Researcher: The target is a PilZ domain-containing protein from Cyanophyceae, possibly just one domain of it.

Its sequence is: MYQDQHPEGKRARTRHLVPVGVSVSLTLPTKKSVFVNLRDVSVQGACILRQGNLDVQEDDTVFFEAHNYDAGSKVTLRSKVCWVRNTGFNTYVGLSFVNASLSQDALTRLVA

The starting binder, an antibody Fv, is: VH: QVQLVQSGAEVKKPGASVKVSCKASGYTFTSYAINWVRQAPRQGLEWMGMIISKNGDTRYAQKFKDRVTMTRDTSTSTVYMELSSLRSEDTAVYYCARRGFTKSGPSKEYWGQGTLVTVSS VL: DIVMTQTPLSLSVTPGQPASISCRSSESLQKIIGLALVYWYLHKPGQPPQLLIYLASKRASGVPDRFSGSGSGTDFTLKISRVEAEDVGVYYCMQRSNKSDTFGGGTKVEIK

The two are predicted to dock like this:
Amino acid sequence: MYQDQHPEGKRARTRHLVPVGVSVSLTLPTKKSVFVNLRDVSVQGACILRQGNLDVQEDDTVFFEAHNYDAGSKVTLRSKVCWVRNTGFNTYVGLSFVNASLSQDALTRLVA
Amino acid sequence: QVQLVQSGAEVKKPGASVKVSCKASGYTFTSYAINWVRQAPRQGLEWMGMIISKNGDTRYAQKFKDRVTMTRDTSTSTVYMELSSLRSEDTAVYYCARRGFTKSGPSKEYWGQGTLVTVSS
Amino acid sequence: DIVMTQTPLSLSVTPGQPASISCRSSESLQKIIGLALVYWYLHKPGQPPQLLIYLASKRASGVPDRFSGSGSGTDFTLKISRVEAEDVGVYYCMQRSNKSDTFGGGTKVEIK
Repeated sequence: MYQDQHPEGKRARTRHLVPVGVSVSLTLPTKKSVFVNLRDVSVQGACILRQGNLDVQEDDTVFFEAHNYDAGSKVTLRSKVCWVRNTGFNTYVGLSFVNASLSQDALTRLVA
Repeated sequence: QVQLVQSGAEVKKPGASVKVSCKASGYTFTSYAINWVRQAPRQGLEWMGMIISKNGDTRYAQKFKDRVTMTRDTSTSTVYMELSSLRSEDTAVYYCARRGFTKSGPSKEYWGQGTLVTVSS
Repeated sequence: DIVMTQTPLSLSVTPGQPASISCRSSESLQKIIGLALVYWYLHKPGQPPQLLIYLASKRASGVPDRFSGSGSGTDFTLKISRVEAEDVGVYYCMQRSNKSDTFGGGTKVEIK
């Protein structure tokens, strides 16, 4: 399970690093897919960010998809929404990958 | 084996445009992005931008964003970089490049042979 | 775009002695998976640039362990514990962000 690494009200910066060449999306329970920014990722989960609102709630099941075009790699993982934080301008979502995890090699390929 | 083969050297006048091609082979073209990097005489490497081969999405360095256009043709596995409004300081060798990965992570990168563009009056 | 400033511009090193190259970014670089998106390359004339270090501190495949990278925030360092004749060339740091990659100006390493 990915946890928020800014728990004491530390605000997310307006600029977030998503490596050029990495594309990330969530497929919502409605089957709609939306592009999101990857804030961080681990073997067990991810933190994503979207400008504006994102219509998800704690305990929703979503599909996390990331494609790193520098590495030619793509992952799709069923995920559970562990938390949602809205800062007015941005929505942050913590995801836990369900019934699977990223190997350390897959994690490195996704972000390197 | 991954190979990137670029078009030949060009001589241009100030104010002209140049279009450099980069033909890819030996891998699934639509699975990777291609980066463009140049090196002027006695200067360092300078990233110009990248193109995602699958959908044509681009990112450009701010210095070039008003003068550069990158495109691709998936049917020929070829990317193109066009630089307009050329100046003498655009004289450089232009490279296309793709990252390399093994199971163990990043490895040898794949670079084209380079295309010399000379801008002179 | 983020500017990467390398020092020194050149080094002349006795074989077997250590070398150290610094790179400073114009703003603090964000981390993903706890690591900054900083890369080190060696460029020898007539050859394509070689990747040495990725994610600030990880060695690329096939790179000898005499090469090491470190740093965070704005300050990054490449170290060569014992310089060998094959290490001659121009070293570049590079950062990757959501907008662009940027190279440092380069450091030429020569053998005395």

Where is the site?

Modeller: It spans the target's loop from His16 to Gly21, strand residues Asp40 and Val41, the stretch from His67 to Gly72, and a helix running through Leu107 and Val111, followed by Ala112. Nothing here is measured: structures and binding effects are both computational predictions. Binder residues are marked HC for heavy chain or LC for light chain, and are numbered sequentially along each.

Researcher: The first trial is HC A33V, in CDR-H1. Would it bind better or worse than the starting baseline?

Modeller: Worse, by prediction. HC Ala33 rests against target Tyr69, and their backbones share a hydrogen bond. Valine yields no reliable pose, so I can only infer that its branched side chain crowds this close approach.

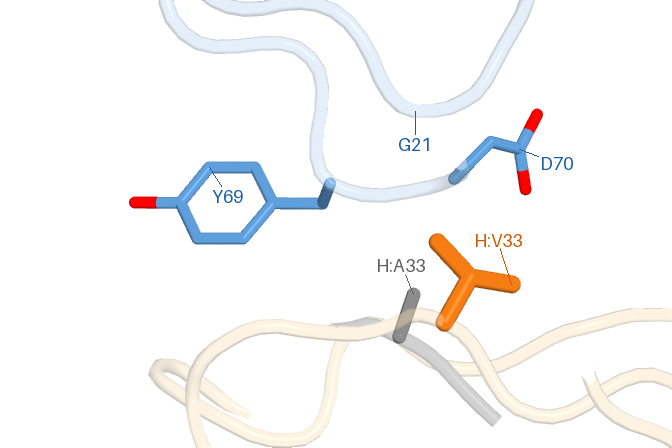
HC A33V beside target Gly21, Tyr69 and Asp70, with the old side chain gray, the new one orange and target residues blue. Dashes in these pictures mark polar contacts in a single prediction; a bond that most other predictions lack is treated as absent in the text.

Researcher: Might LC N98V, in CDR-L3, be expected to bind more poorly?

Modeller: Yes, poorer binding is expected. LC Asn98 hydrogen-bonds to the backbone of target His16 and contacts Val18. The variant cannot be placed with confidence, perhaps because valine has no polar group to make that bond.

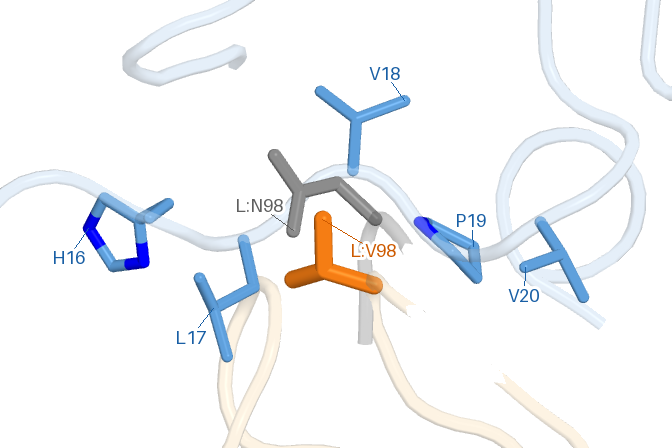
LC N98V beside target residues His16 to Val20.

Researcher: Would LC L55I, in CDR-L2, outcompete the baseline?

Modeller: Plausibly not; they look evenly matched in the predictions. The leucine sits against target Ala112, while isoleucine only grazes it and Thr108. LC Tyr54 loses contact with target Ala112, and LC Arg96 gains packing against target Asp70. These shifts may offset each other, and leucine stays.

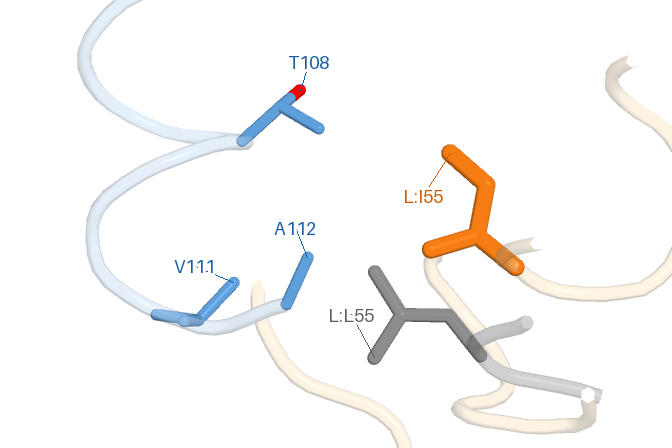
LC L55I with target Thr108, Val111 and Ala112.

Researcher: Is HC T30I, in CDR-H1, an upgrade for binding?

Modeller: No, it's a predicted sideways move. Either side chain merely brushes target Tyr69, so the extra hydrophobic surface probably has little to cover. The baseline is unchanged.

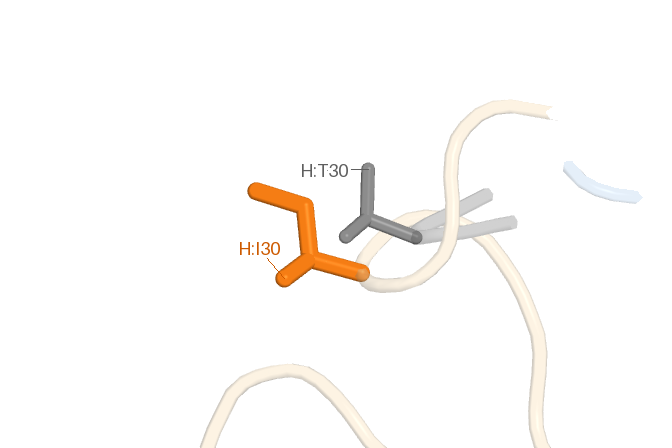
HC T30I, with no target residue near enough to draw.

Researcher: Tell me if HC S31R, next door, compromises binding.

Modeller: Yes, modelled binding is compromised. The serine lightly touches target His67, Tyr69 and Gly72, and arginine leaves the pose uncertain. A long, charged side chain may be hard to accommodate there.

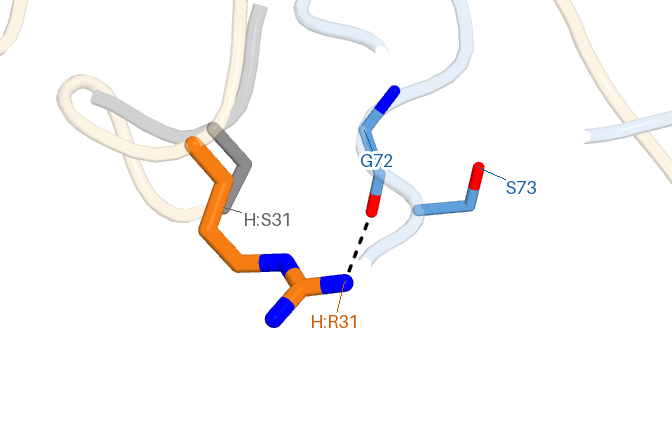
HC S31R with target Gly72 and Ser73.

Researcher: Would LC Y39M, in CDR-L1, bind better or worse than the baseline?

Modeller: Far worse, the prediction says. The tyrosine lies against target Ala112, and methionine gives no dependable pose. That small contact hardly explains so large a drop; the rigid ring may also support the surrounding binder loops.

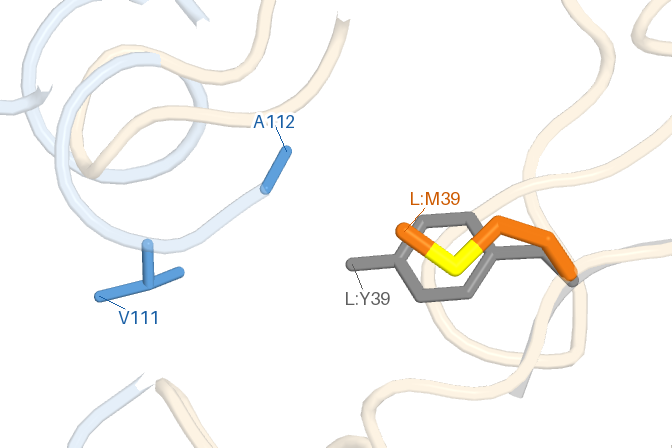
LC Y39M laid onto the earlier design's pose, with target Val111 and Ala112.

Researcher: Might HC M50D, in CDR-H2, bind more poorly?

Modeller: Yes, it is expected to. Methionine makes a hydrophobic contact with target Val20, and the aspartate variant has no trustworthy placement. Burying a charge beside valine would probably cost hydration with little in return.

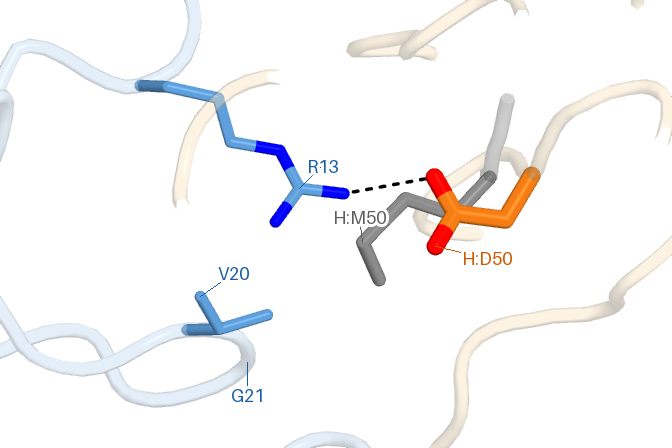
HC M50D with target Arg13, Val20 and Gly21.

Researcher: Would LC Q30D, in CDR-L1, outcompete the baseline?

Modeller: Plausibly not; their computed binding is about equal. Glutamine leans on target Arg15 and Leu17, whereas the shorter aspartate holds no lasting contact. Meanwhile LC Ile32 meets target Val18 and LC Ile33 meets target His16, which may compensate. The starting design remains the baseline.

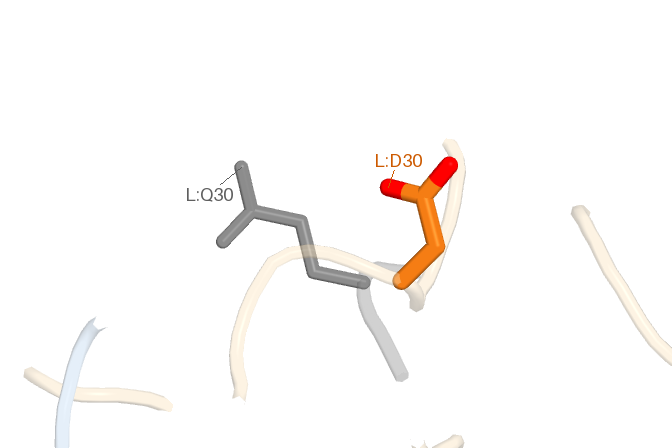
LC Q30D, with the old binder laid onto the new pose and no target residue near enough to draw.

Researcher: Is LC D101P, in CDR-L3, an upgrade?

Modeller: Yes, it's a predicted upgrade, and it becomes the baseline. The contacts don't explain why. Both residues only skim target Val20, while LC Leu37 and LC Arg96 lose packing against target Pro19, as LC Tyr54 does against target Ala112. Proline might stiffen the loop, or removing the charge might help.

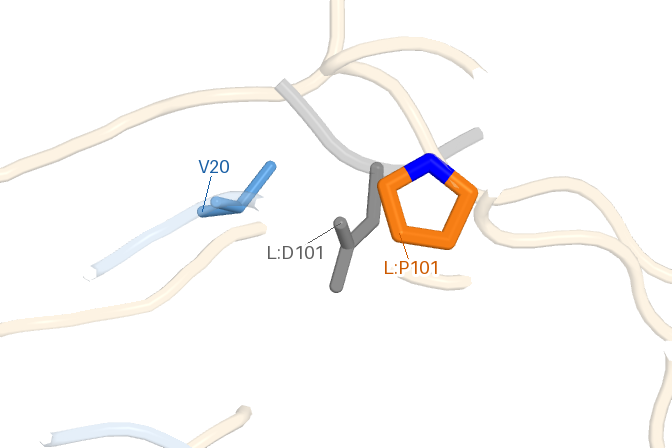
LC D101P beside target Val20.

Researcher: Tell me if LC R96K, in the same loop, compromises binding.

Modeller: It doesn't; it strengthens predicted binding and is carried forward. Arginine forms a salt bridge with target Asp70. Lysine keeps it, nestles against target Val20 and Asp70, and hydrogen-bonds to the backbones of Val20 and Ala112. Its smaller charged tip may fit better where these segments meet. LC Leu37 also regains target Pro19, and LC Ser97 its backbone bond with target Val20, although HC Lys54 loses contact with target Tyr69 and HC Arg99 its bond to target Ala112.

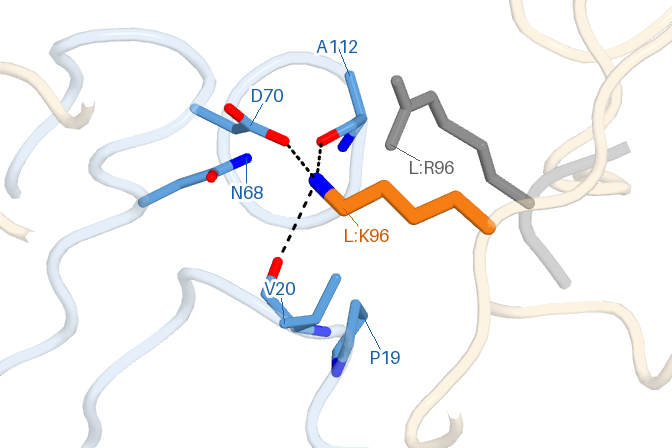
LC R96K with target Pro19, Val20, Asn68, Asp70 and Ala112.

Researcher: Would LC Y39R bind better or worse than this baseline?

Modeller: Worse, as modelled, so tyrosine stays. Here the tyrosine only grazes target Ala112, while arginine hydrogen-bonds to its backbone. Some packing appears elsewhere, but HC Thr102 and HC Gly105 lose their backbone bonds to target Arg109, and LC Lys96 loses its bond to target Val20. Together with the methionine trial, this suggests that the ring helps organize the interface in a way flexible side chains cannot.

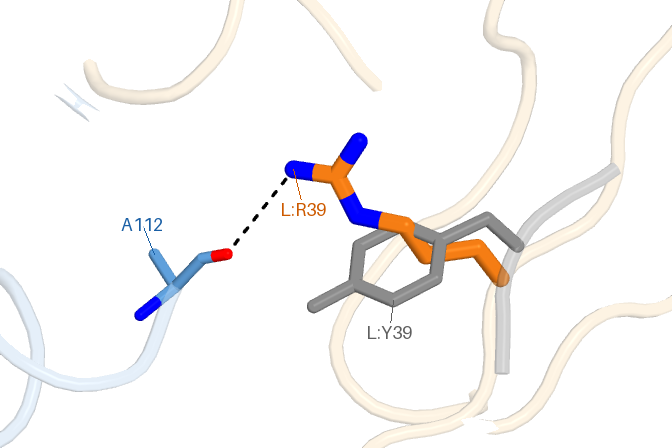
LC Y39R beside target Ala112.

Researcher: Might LC I33G, in CDR-L1, be expected to bind more poorly?

Modeller: No; it is predicted to bind far better, and it joins the baseline. Isoleucine lies against target Val41, Leu107 and Val111. Glycine gives up that packing, but its backbone hydrogen-bonds to target Asp40 and to the backbone of Val41. LC Leu35 now covers target Val111, though LC Ser97 loses its bond with target Val20. Glycine's size and flexibility probably let the loop approach the target strand.

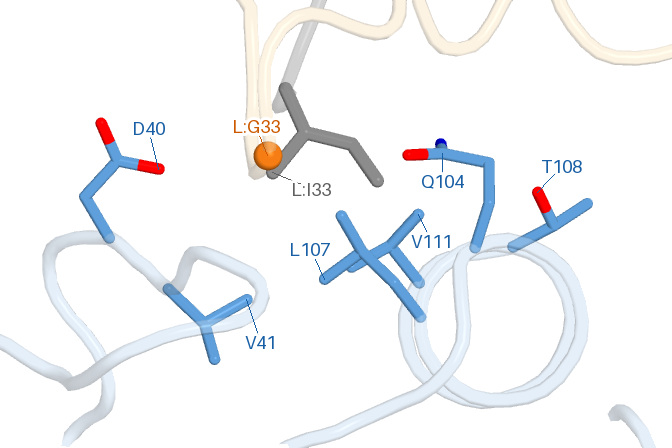
LC I33G with target Asp40, Val41, Gln104, Leu107, Thr108 and Val111.

Researcher: Would HC G100K, in CDR-H3, outcompete the baseline?

Modeller: No, the prediction is that it would lose, so glycine stays. The glycine shares a backbone hydrogen bond with target Asp70. Lysine makes only glancing contact with Asp70 and Ala71, and the bonds from HC Thr102 and HC Gly105 to target Arg109 disappear. Adding this side chain may distort the loop.

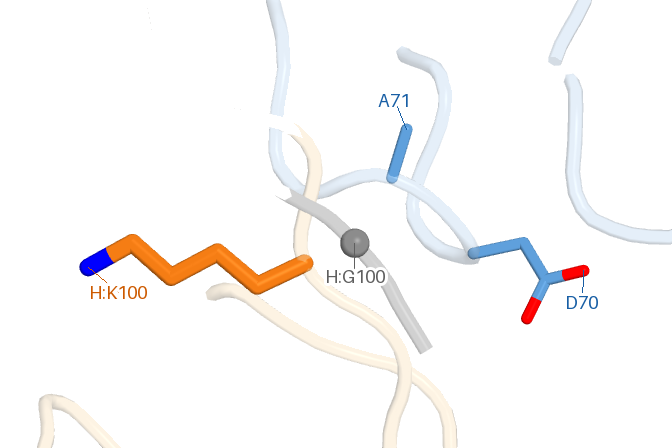
HC G100K with target Asp70 and Ala71.

Researcher: Is HC I52L, in CDR-H2, an upgrade?

Modeller: No, it's computed to be a sideways move and isn't kept. Both isomers sit against target Tyr69, which seems to accept either shape. HC Met50 loses contact with target Asp70, and HC Lys54 comes near the like-charged target Lys74, with no clear net effect.

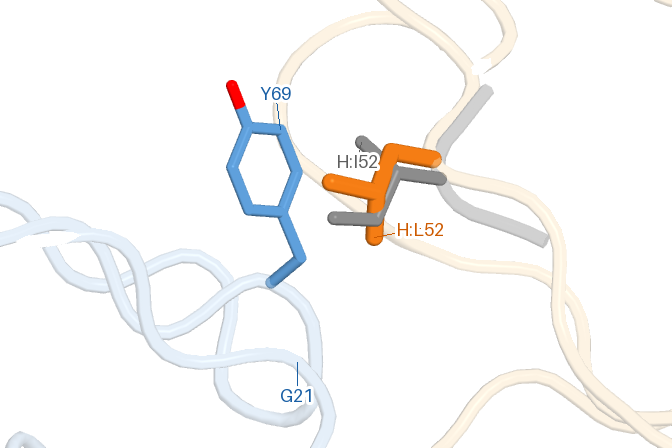
HC I52L with target Gly21 and Tyr69.

Researcher: Which design is best overall?

Modeller: The one with the substitutions LC D101P, LC R96K and LC I33G, predicted to bind far better than the start, with a confidently modelled interface.

Its sequence is: VH: QVQLVQSGAEVKKPGASVKVSCKASGYTFTSYAINWVRQAPRQGLEWMGMIISKNGDTRYAQKFKDRVTMTRDTSTSTVYMELSSLRSEDTAVYYCARRGFTKSGPSKEYWGQGTLVTVSS VL: DIVMTQTPLSLSVTPGQPASISCRSSESLQKIGGLALVYWYLHKPGQPPQLLIYLASKRASGVPDRFSGSGSGTDFTLKISRVEAEDVGVYYCMQKSNKSPTFGGGTKVEIK

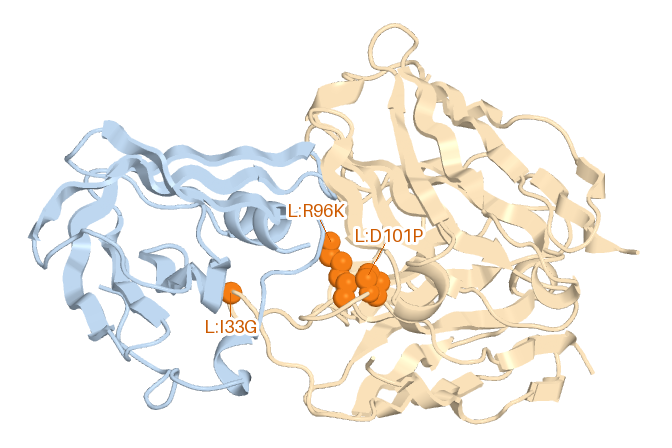
The whole final complex, with the target pale blue, the binder pale orange and side chains that differ from the start as orange spheres.

Researcher: What does this target want from a binder?

Modeller: The predictions favor small residues where the backbones meet: LC Gly33 at target Asp40 and Val41, HC Ala33 at target Tyr69, and HC Gly100 at target Asp70. That aspartate pairs with positive charges from HC Arg99 and LC position 96, where lysine is preferred to arginine. Hydrophobic side chains suit HC position 50, against target Val20, and HC position 52, against target Tyr69. The predictions also favor LC Pro101, the aromatic LC Tyr39, the polar LC Asn98, and a CDR-H3 backbone that reaches target Arg109.

They argue against added bulk at HC positions 31, 33 and 100, an acidic residue at HC position 50, and gaining a local hydrogen bond at the expense of those made by neighboring loops.